Designing a minibinder against TonB, replacement by replacement

A lone tryptophan sits in a helix near the start of the target, the only aromatic residue in a site that also spans strands and loops. The target is an energy transducer of the TonB family from Enterobacterales, possibly a single domain of it.

Target sequence: MADWNSQLLAHLSRYKRYPAQAVRQRLQGVAQIRVTLDRTGNVLAVSLASSSGVMPLDKESVTLPQRAQPLPAPPAEVIGDNAQLTITIPISFDLREARR

Starting minibinder, 88 residues: SEDEEEIERLVAEAKRLARELERLARENGGPRVRFRFQLDRTPGGRIRFFAILYQVHDEEGDEEIERLIRQIERAQQRAYQVARRLRQ

Co-folded model of the target and the binder:
Amino acid sequence: MADWNSQLLAHLSRYKRYPAQAVRQRLQGVAQIRVTLDRTGNVLAVSLASSSGVMPLDKESVTLPQRAQPLPAPPAEVIGDNAQLTITIPISFDLREARR
Amino acid sequence: SEDEEEIERLVAEAKRLARELERLARENGGPRVRFRFQLDRTPGGRIRFFAILYQVHDEEGDEEIERLIRQIERAQQRAYQVARRLRQ
């Protein structure tokens, strides 16, 4: 259970891109997105649950899951007998991450 | 510090709302929503807070459940904003 959460966030972090416009303007934030996935981790839908207050960061947040699919498959104890699972995930943007 | 206390209060609020939501989901005939909350301190001493809200698909017309979900998301968002000040 906790391992899946950590796997999911780590997986998304590998594909996350800090928008250049946001880096230039020193903008940071956390968006929350709702992601619907199937039993194998394919992304079926993404929507913005809470804005970061910064449009480029929100835009990256909602495009990220499809770019990163397949996501780690949800454990049976989470999805049960359902074909689909919707999760709300934080996507954090911190300027320390933008350093190369 | 005041910011750490604020984060703890907001996390507690989100957990309380999540327990209420899980109770309501159970009363309505089974698990339709599940929640996970985690508060971490990284090796660098930073506080990392995240919560993942699980929602299994069901009839989407349950307005009480949706309102509670939005309340939880708002509390989480406030906590994330406060936590960012601590990650300097």

All structures and outcomes here come from computation, not experiment. Each mutant is compared with the parent sequence, the best design so far.

At the outset, the binder's second helix provides most of the contacts. Its E73, Q77 and Y80 lie against the target's strands, while its R84 and R87 reach the target's Q28 and D94, respectively.

1. Are R to Y at position 46 and Y to F at position 80 bad news for binding? Prediction: neither good nor bad, so the parent sequence stays. Position 46, on the binder's second strand, finds no lasting partner with either side chain. On the second helix, F80 covers the target's V30, Q32 and P90 as tyrosine did. With both changed together, their separate effects are hidden.

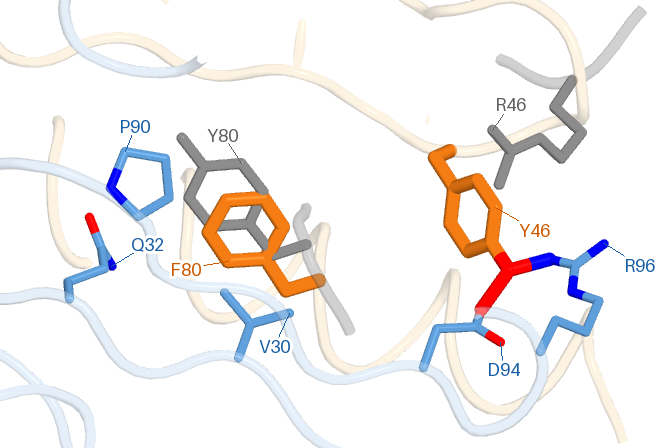
Y to F at position 80 and R to Y at position 46, with the target's V30, Q32, P90, D94 and R96; old side chains are gray, new ones orange and target residues blue. In every panel, a dashed line is a polar contact in that particular model; a bond that most other predictions lack is treated as absent in the text.

2. Weaker or stronger: the binder with E to K at position 73? Prediction: far weaker, and it is discarded. The binder's E73 forms a salt bridge with the target's R34 and hydrogen bonds with its T88 and Q32. The mutant cannot be placed reliably on the target, plausibly because lysine brings a positive charge up to an arginine.

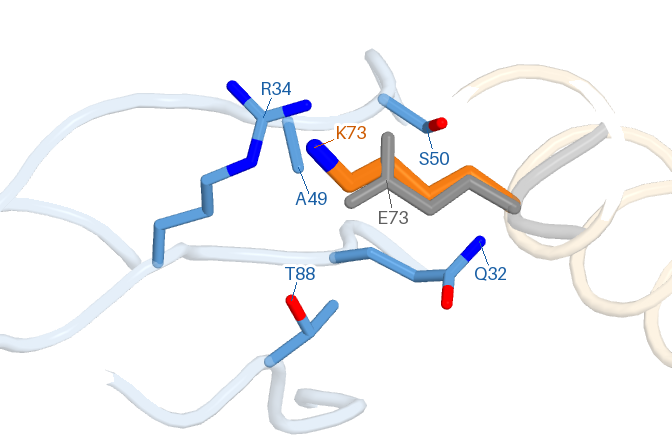
E to K at position 73, laid onto the parent's pose, with the target's Q32, R34 and T88.

3. Is binding diminished by A to H at position 51 with Q to W at position 88? Prediction: yes, diminished, and both are dropped. The binder's A51, on the second strand, grazes the target's T88, and its terminal Q88 grazes the target's R96. The larger rings may crowd the interface, but the mutant's placement is too uncertain to blame either.

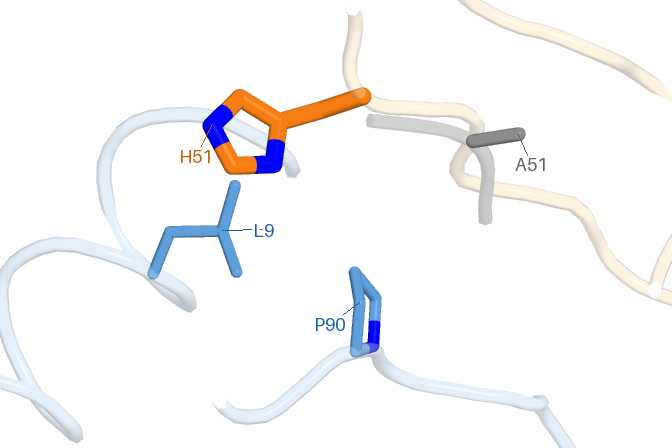
A to H at position 51, with the target's L9 and P90.

4. Does R to E at position 46 favour binding or disfavour it? Prediction: it favours it, and E46 joins the parent sequence. Where arginine had no stable contact, glutamate forms a salt bridge with the target's R96. That attraction seems to outweigh losing the contact of the binder's Y80 with the target's Q32 and the hydrogen bond from the binder's R87 to R96.

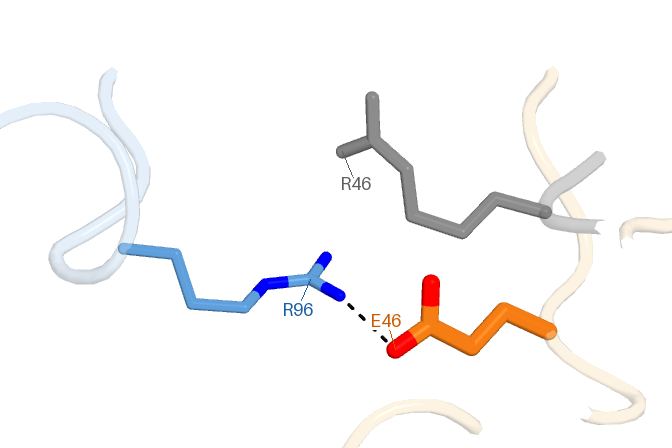
R to E at position 46, with the target's R96.

5. What happens to affinity with D to M at position 58 and Y to M at position 80? Prediction: it falls, and neither is kept. The binder's D58, in a loop, has no regular partner, whereas its Y80 rests on the target's V30 and P90. Flexible methionine may be a poor substitute for a flat ring, though no dependable pose emerges and either replacement could be responsible.

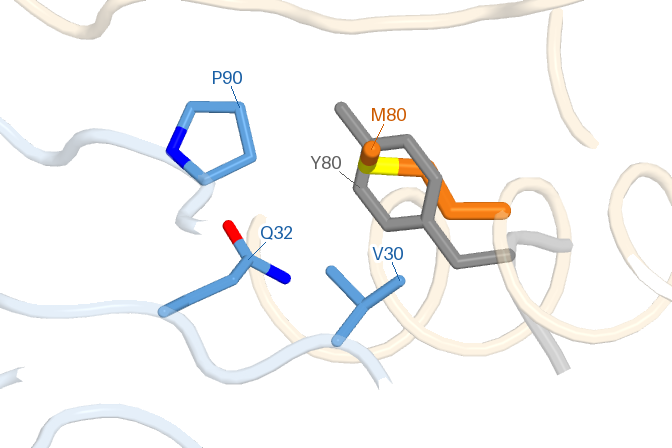
Y to M at position 80, with the target's V30, Q32 and P90.

6. Is it bad news for binding to change F to V at position 50 and E to H at position 73? Prediction: yes, very bad news; the parent sequence stands. The binder's F50, on the second strand, leans on the target's L9, and valine has less reach. Histidine, like lysine earlier, lacks the negative charge that pairs with the target's R34. That is a likely cause, but the pose is unreliable and the effects cannot be separated.

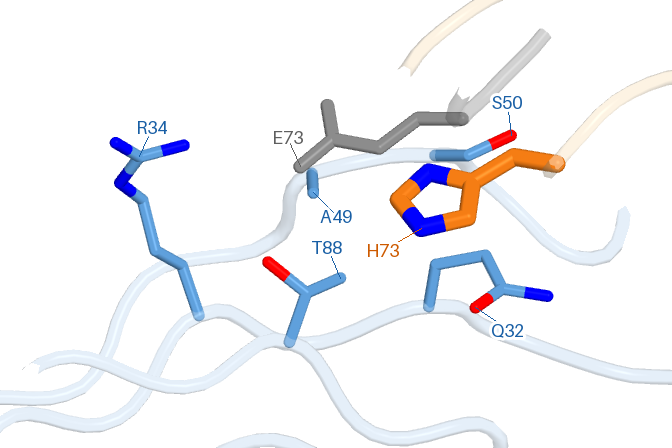
E to H at position 73, with the target's Q32, R34 and T88.

7. Weaker or stronger: Q to V at position 55? Prediction: stronger, and V55 is carried forward. The binder's Q55 lies against the target's T86 and pairs with it backbone to backbone, while valine only brushes the target's L85. These contacts do not explain the gain. Valine's preference for strands may steady the binder's second strand.

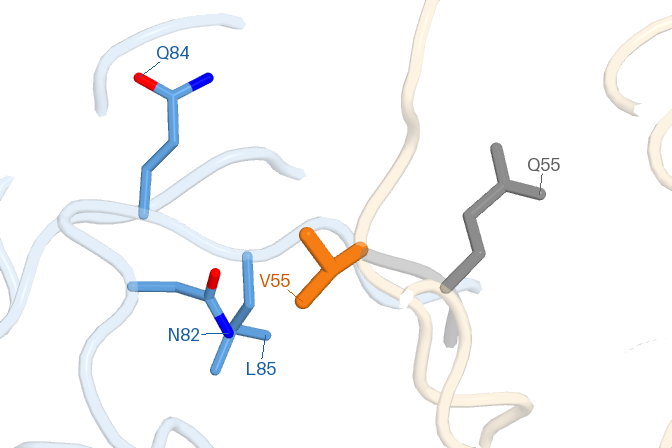
Q to V at position 55, with the old binder laid onto the new pose and the target's N82, Q84 and L85.

8. Is binding diminished by Q to M at position 76 with R to E at position 84? Prediction: no, it is enhanced, and both enter the parent sequence. On the second helix, M76 gives up glutamine's hydrogen bond to the target's Q32. E84 settles against the target's Q28 and hydrogen bonds to it, where arginine only skimmed the surface. Elsewhere, the binder's Y54 meets the target's L85 and the binder's R32 bonds to the backbone of the target's E77. Credit belongs to the pair.

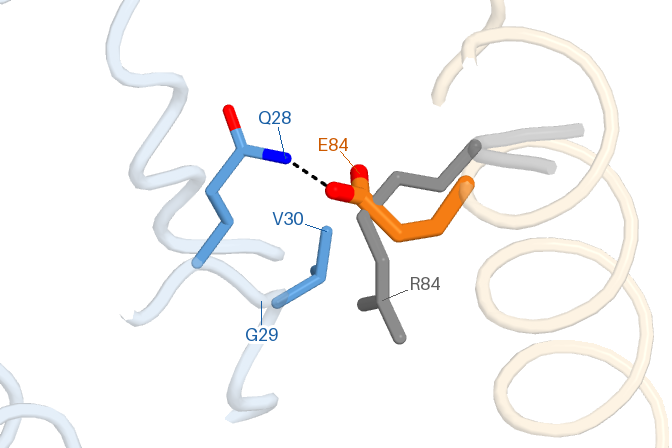
R to E at position 84, with the target's Q28, G29 and V30.

9. Does R to K at position 36 favour binding or disfavour it? Prediction: neither, it seems, so arginine stays. From the binder's first strand, both long, positive side chains make only glancing contact with the target's N5. The bond from the binder's R32 to the target's E77 disappears at no evident cost.

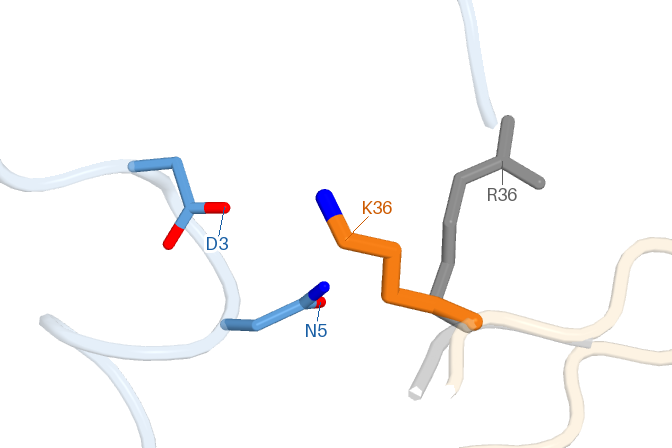
R to K at position 36, with the target's D3 and N5.

10. What happens to affinity with V to N at position 56? Prediction: it holds steady, and the replacement is not adopted. The binder's V56, on the second strand, nestles against the target's I79, N82 and L85, while asparagine merely grazes N82. That hydrophobic contact appears dispensable.

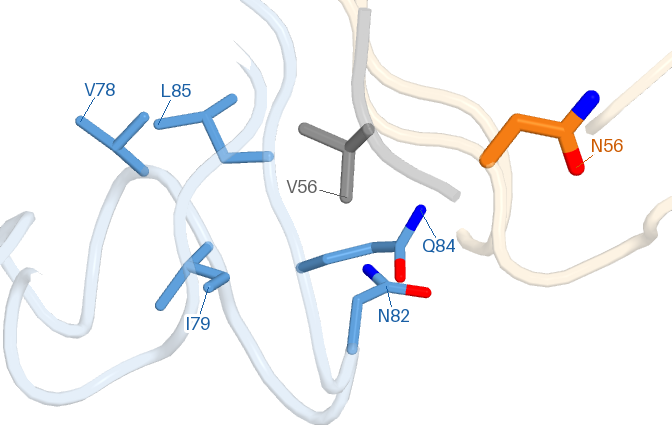
V to N at position 56, with the target's I79, N82 and L85.

11. Are Q to I at position 38 and Y to E at position 80 bad news for binding? Prediction: yes, very bad, and both are rejected. On the first strand, I38 just reaches the target's A2, where glutamine had no partner. The binder's E80 still meets the target's V30 and P90 but loses Q32, as does the backbone of the binder's E73. A charge on that nonpolar patch is the likelier culprit, though it is not tested alone.

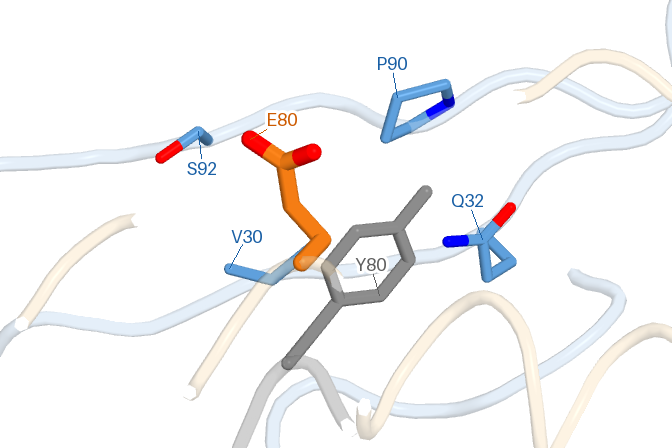
Y to E at position 80, with the target's V30, Q32 and P90.

12. Weaker or stronger: R to F at position 36? Prediction: stronger, and this mutant becomes the parent sequence. The ring sits against the target's N5, which arginine and lysine hardly reached, so a broad, rigid face may suit this spot. In the binder's loop, H57 and D58 also gain hydrogen bonds to the target's T86 and N82, respectively.

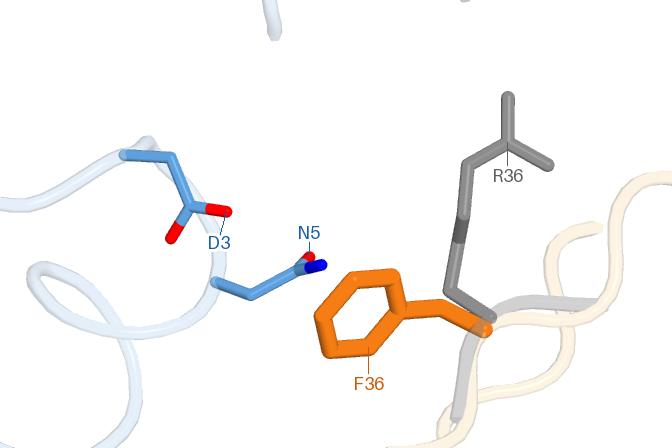
R to F at position 36, with the target's D3 and N5.

13. Is binding diminished by Y to F at position 80 on its own? Prediction: yes, greatly, so tyrosine stays. The ring still covers the target's V30, Q32 and P90, although the binder's E84 no longer rests on the target's Q28. The contacts hardly explain so large a drop. Since mutant 1 tolerated F80, the value of the hydroxyl may depend on the rest of the binder.

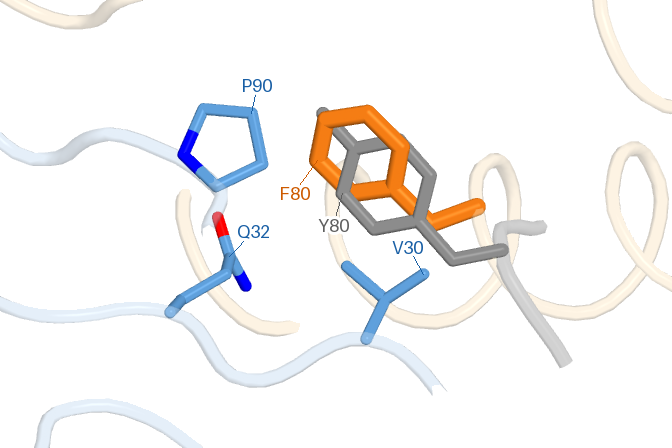
Y to F at position 80, with the target's V30, Q32 and P90.

14. Does R to E at position 23 favour binding or disfavour it? Prediction: neither, and the parent sequence is unchanged. This position on the binder's first helix does not engage the target with either charge. The hydrogen bond from the binder's H57 to the target's T86 lapses without apparent penalty.

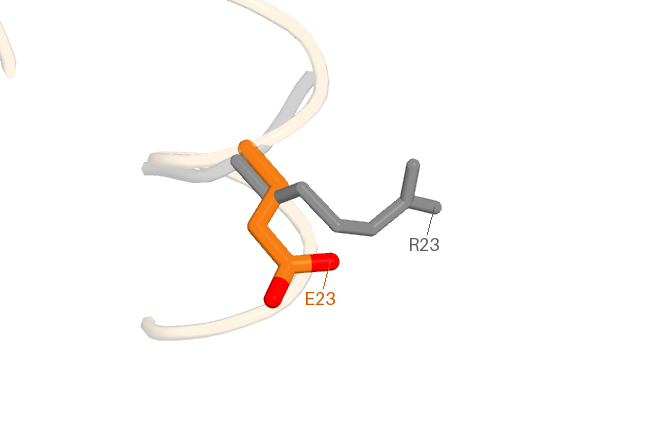
R to E at position 23, with no target residue close enough to draw.

15. What happens to affinity with F to L at position 50 and V to P at position 56? Prediction: it falls, and both are set aside. The binder's L50 keeps the target's L9 and adds P90, while its P56 adds the target's I79 and L85 to N82. However, the binder's F36 leaves the target's N5, and its Y54 leaves L85. Proline lacks a backbone NH and may distort the strand, but leucine could also be responsible.

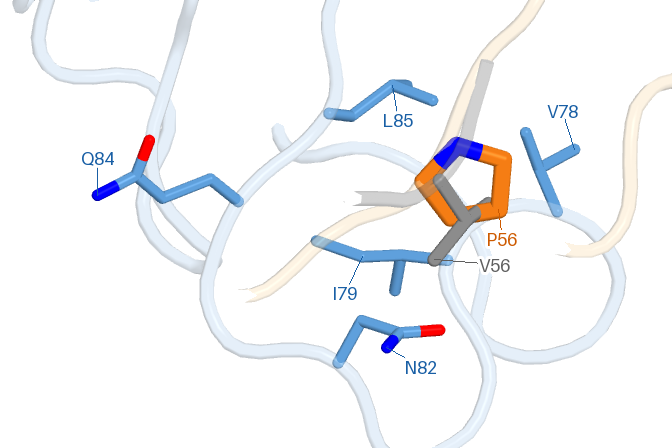
V to P at position 56, with the target's I79, N82 and L85.

16. Is H to N at position 57 bad news for binding? Prediction: no, neither good nor bad, and histidine is retained. The binder's H57 touches and hydrogen bonds to the target's T86. Asparagine only brushes the target's N82, and the binder's D58 loses its bond to that residue. These loop contacts seem to contribute little.

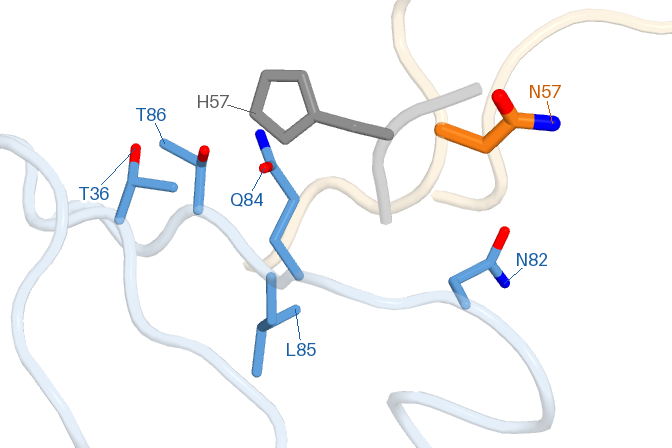
H to N at position 57, with the target's N82 and T86.

17. Weaker or stronger: H to N at position 57 combined with Y to F at position 80? Prediction: far weaker, so neither is kept. The binder's N57 again gives up the target's T86, and its F80 keeps tyrosine's partners while its E84 slips off the target's Q28. Each replacement has been tried alone on this parent sequence, and those results point to F80.

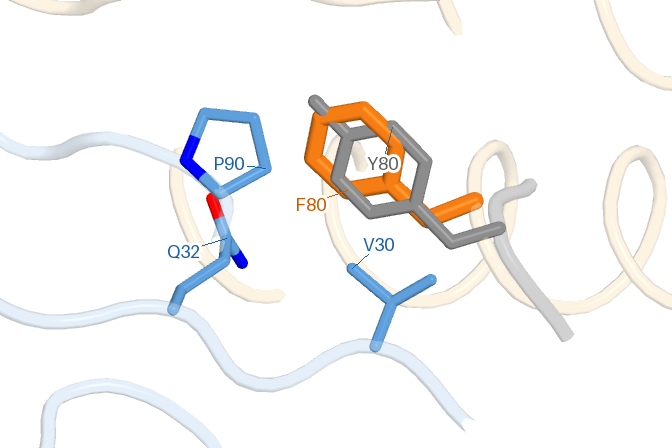
Y to F at position 80, with the target's V30, Q32 and P90.

18. Is binding diminished by I to N at position 52? Prediction: yes, severely, and isoleucine stays. From the second strand, the binder's I52 presses against the target's N5 and I89. Asparagine keeps both, reaches the target's I87 and even hydrogen bonds to N5. That bond probably cannot repay the cost of putting a polar amide against isoleucines.

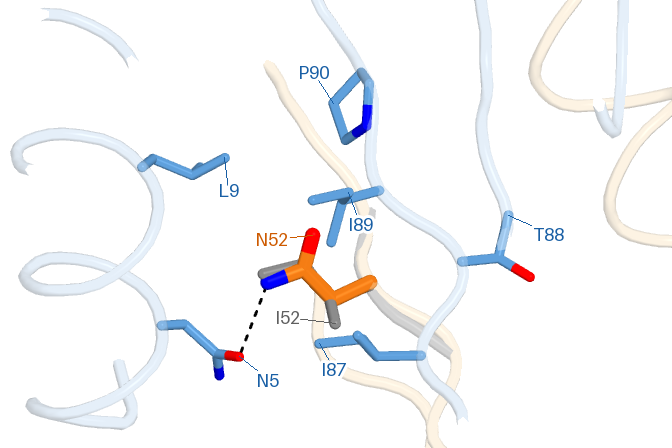
I to N at position 52, with the target's N5, I87 and I89.

19. Does R to K at position 26 favour binding or disfavour it? Prediction: neither, so the parent sequence stands. The replacement preserves the charge at a position on the binder's first helix where neither side chain holds on to the target.

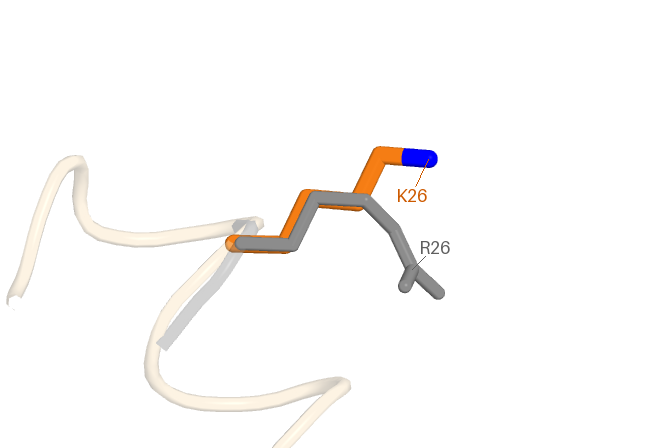
R to K at position 26, with no target residue close enough to draw.

The best design overall is mutant 12, which carries F36, E46, V55, M76 and E84. It is predicted to bind far better than the starting design, with a confidently modelled interface.

Final sequence: SEDEEEIERLVAEAKRLARELERLARENGGPRVRFFFQLDRTPGGEIRFFAILYVVHDEEGDEEIERLIRQIERAMQRAYQVAERLRQ

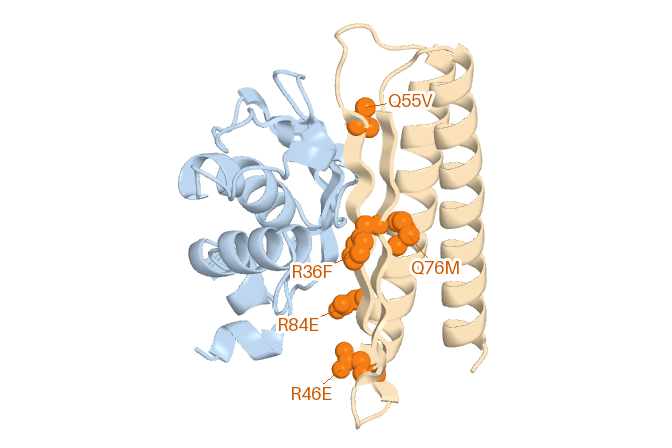
The final complex, with the target pale blue, the binder pale orange and side chains that differ from the start as orange spheres.

So what does this target want? The predictions favour a binder that grips it with a strand and a helix. In the final model, the binder's L53 and V55 pair backbone to backbone with the target's T88 and T86. Beside them, the binder's hydrophobic I52 meets the target's I89, its F50 meets L9, and its Y54 lies against the lone tryptophan, W4. A phenylalanine at binder position 36 is preferred to arginine against the target's N5.

On the helix, the predictions favour glutamate at 73 facing the target's R34, and tyrosine at 80 over the target's V30 and P90, with the binder's Q77 hydrogen bonding between them. M76 and E84 help as a pair. Back on the second strand, glutamate at 46 suits the target's R96.

The predictions argue against losing the negative charge at binder position 73, placing a polar amide at 52, or replacing tyrosine at 80, even with phenylalanine. Extra bulk at 51 and 88 and proline at 56 are suspect, though each was tried only alongside another replacement. Binder positions 23, 26 and 57 appear tolerant of the replacements tried.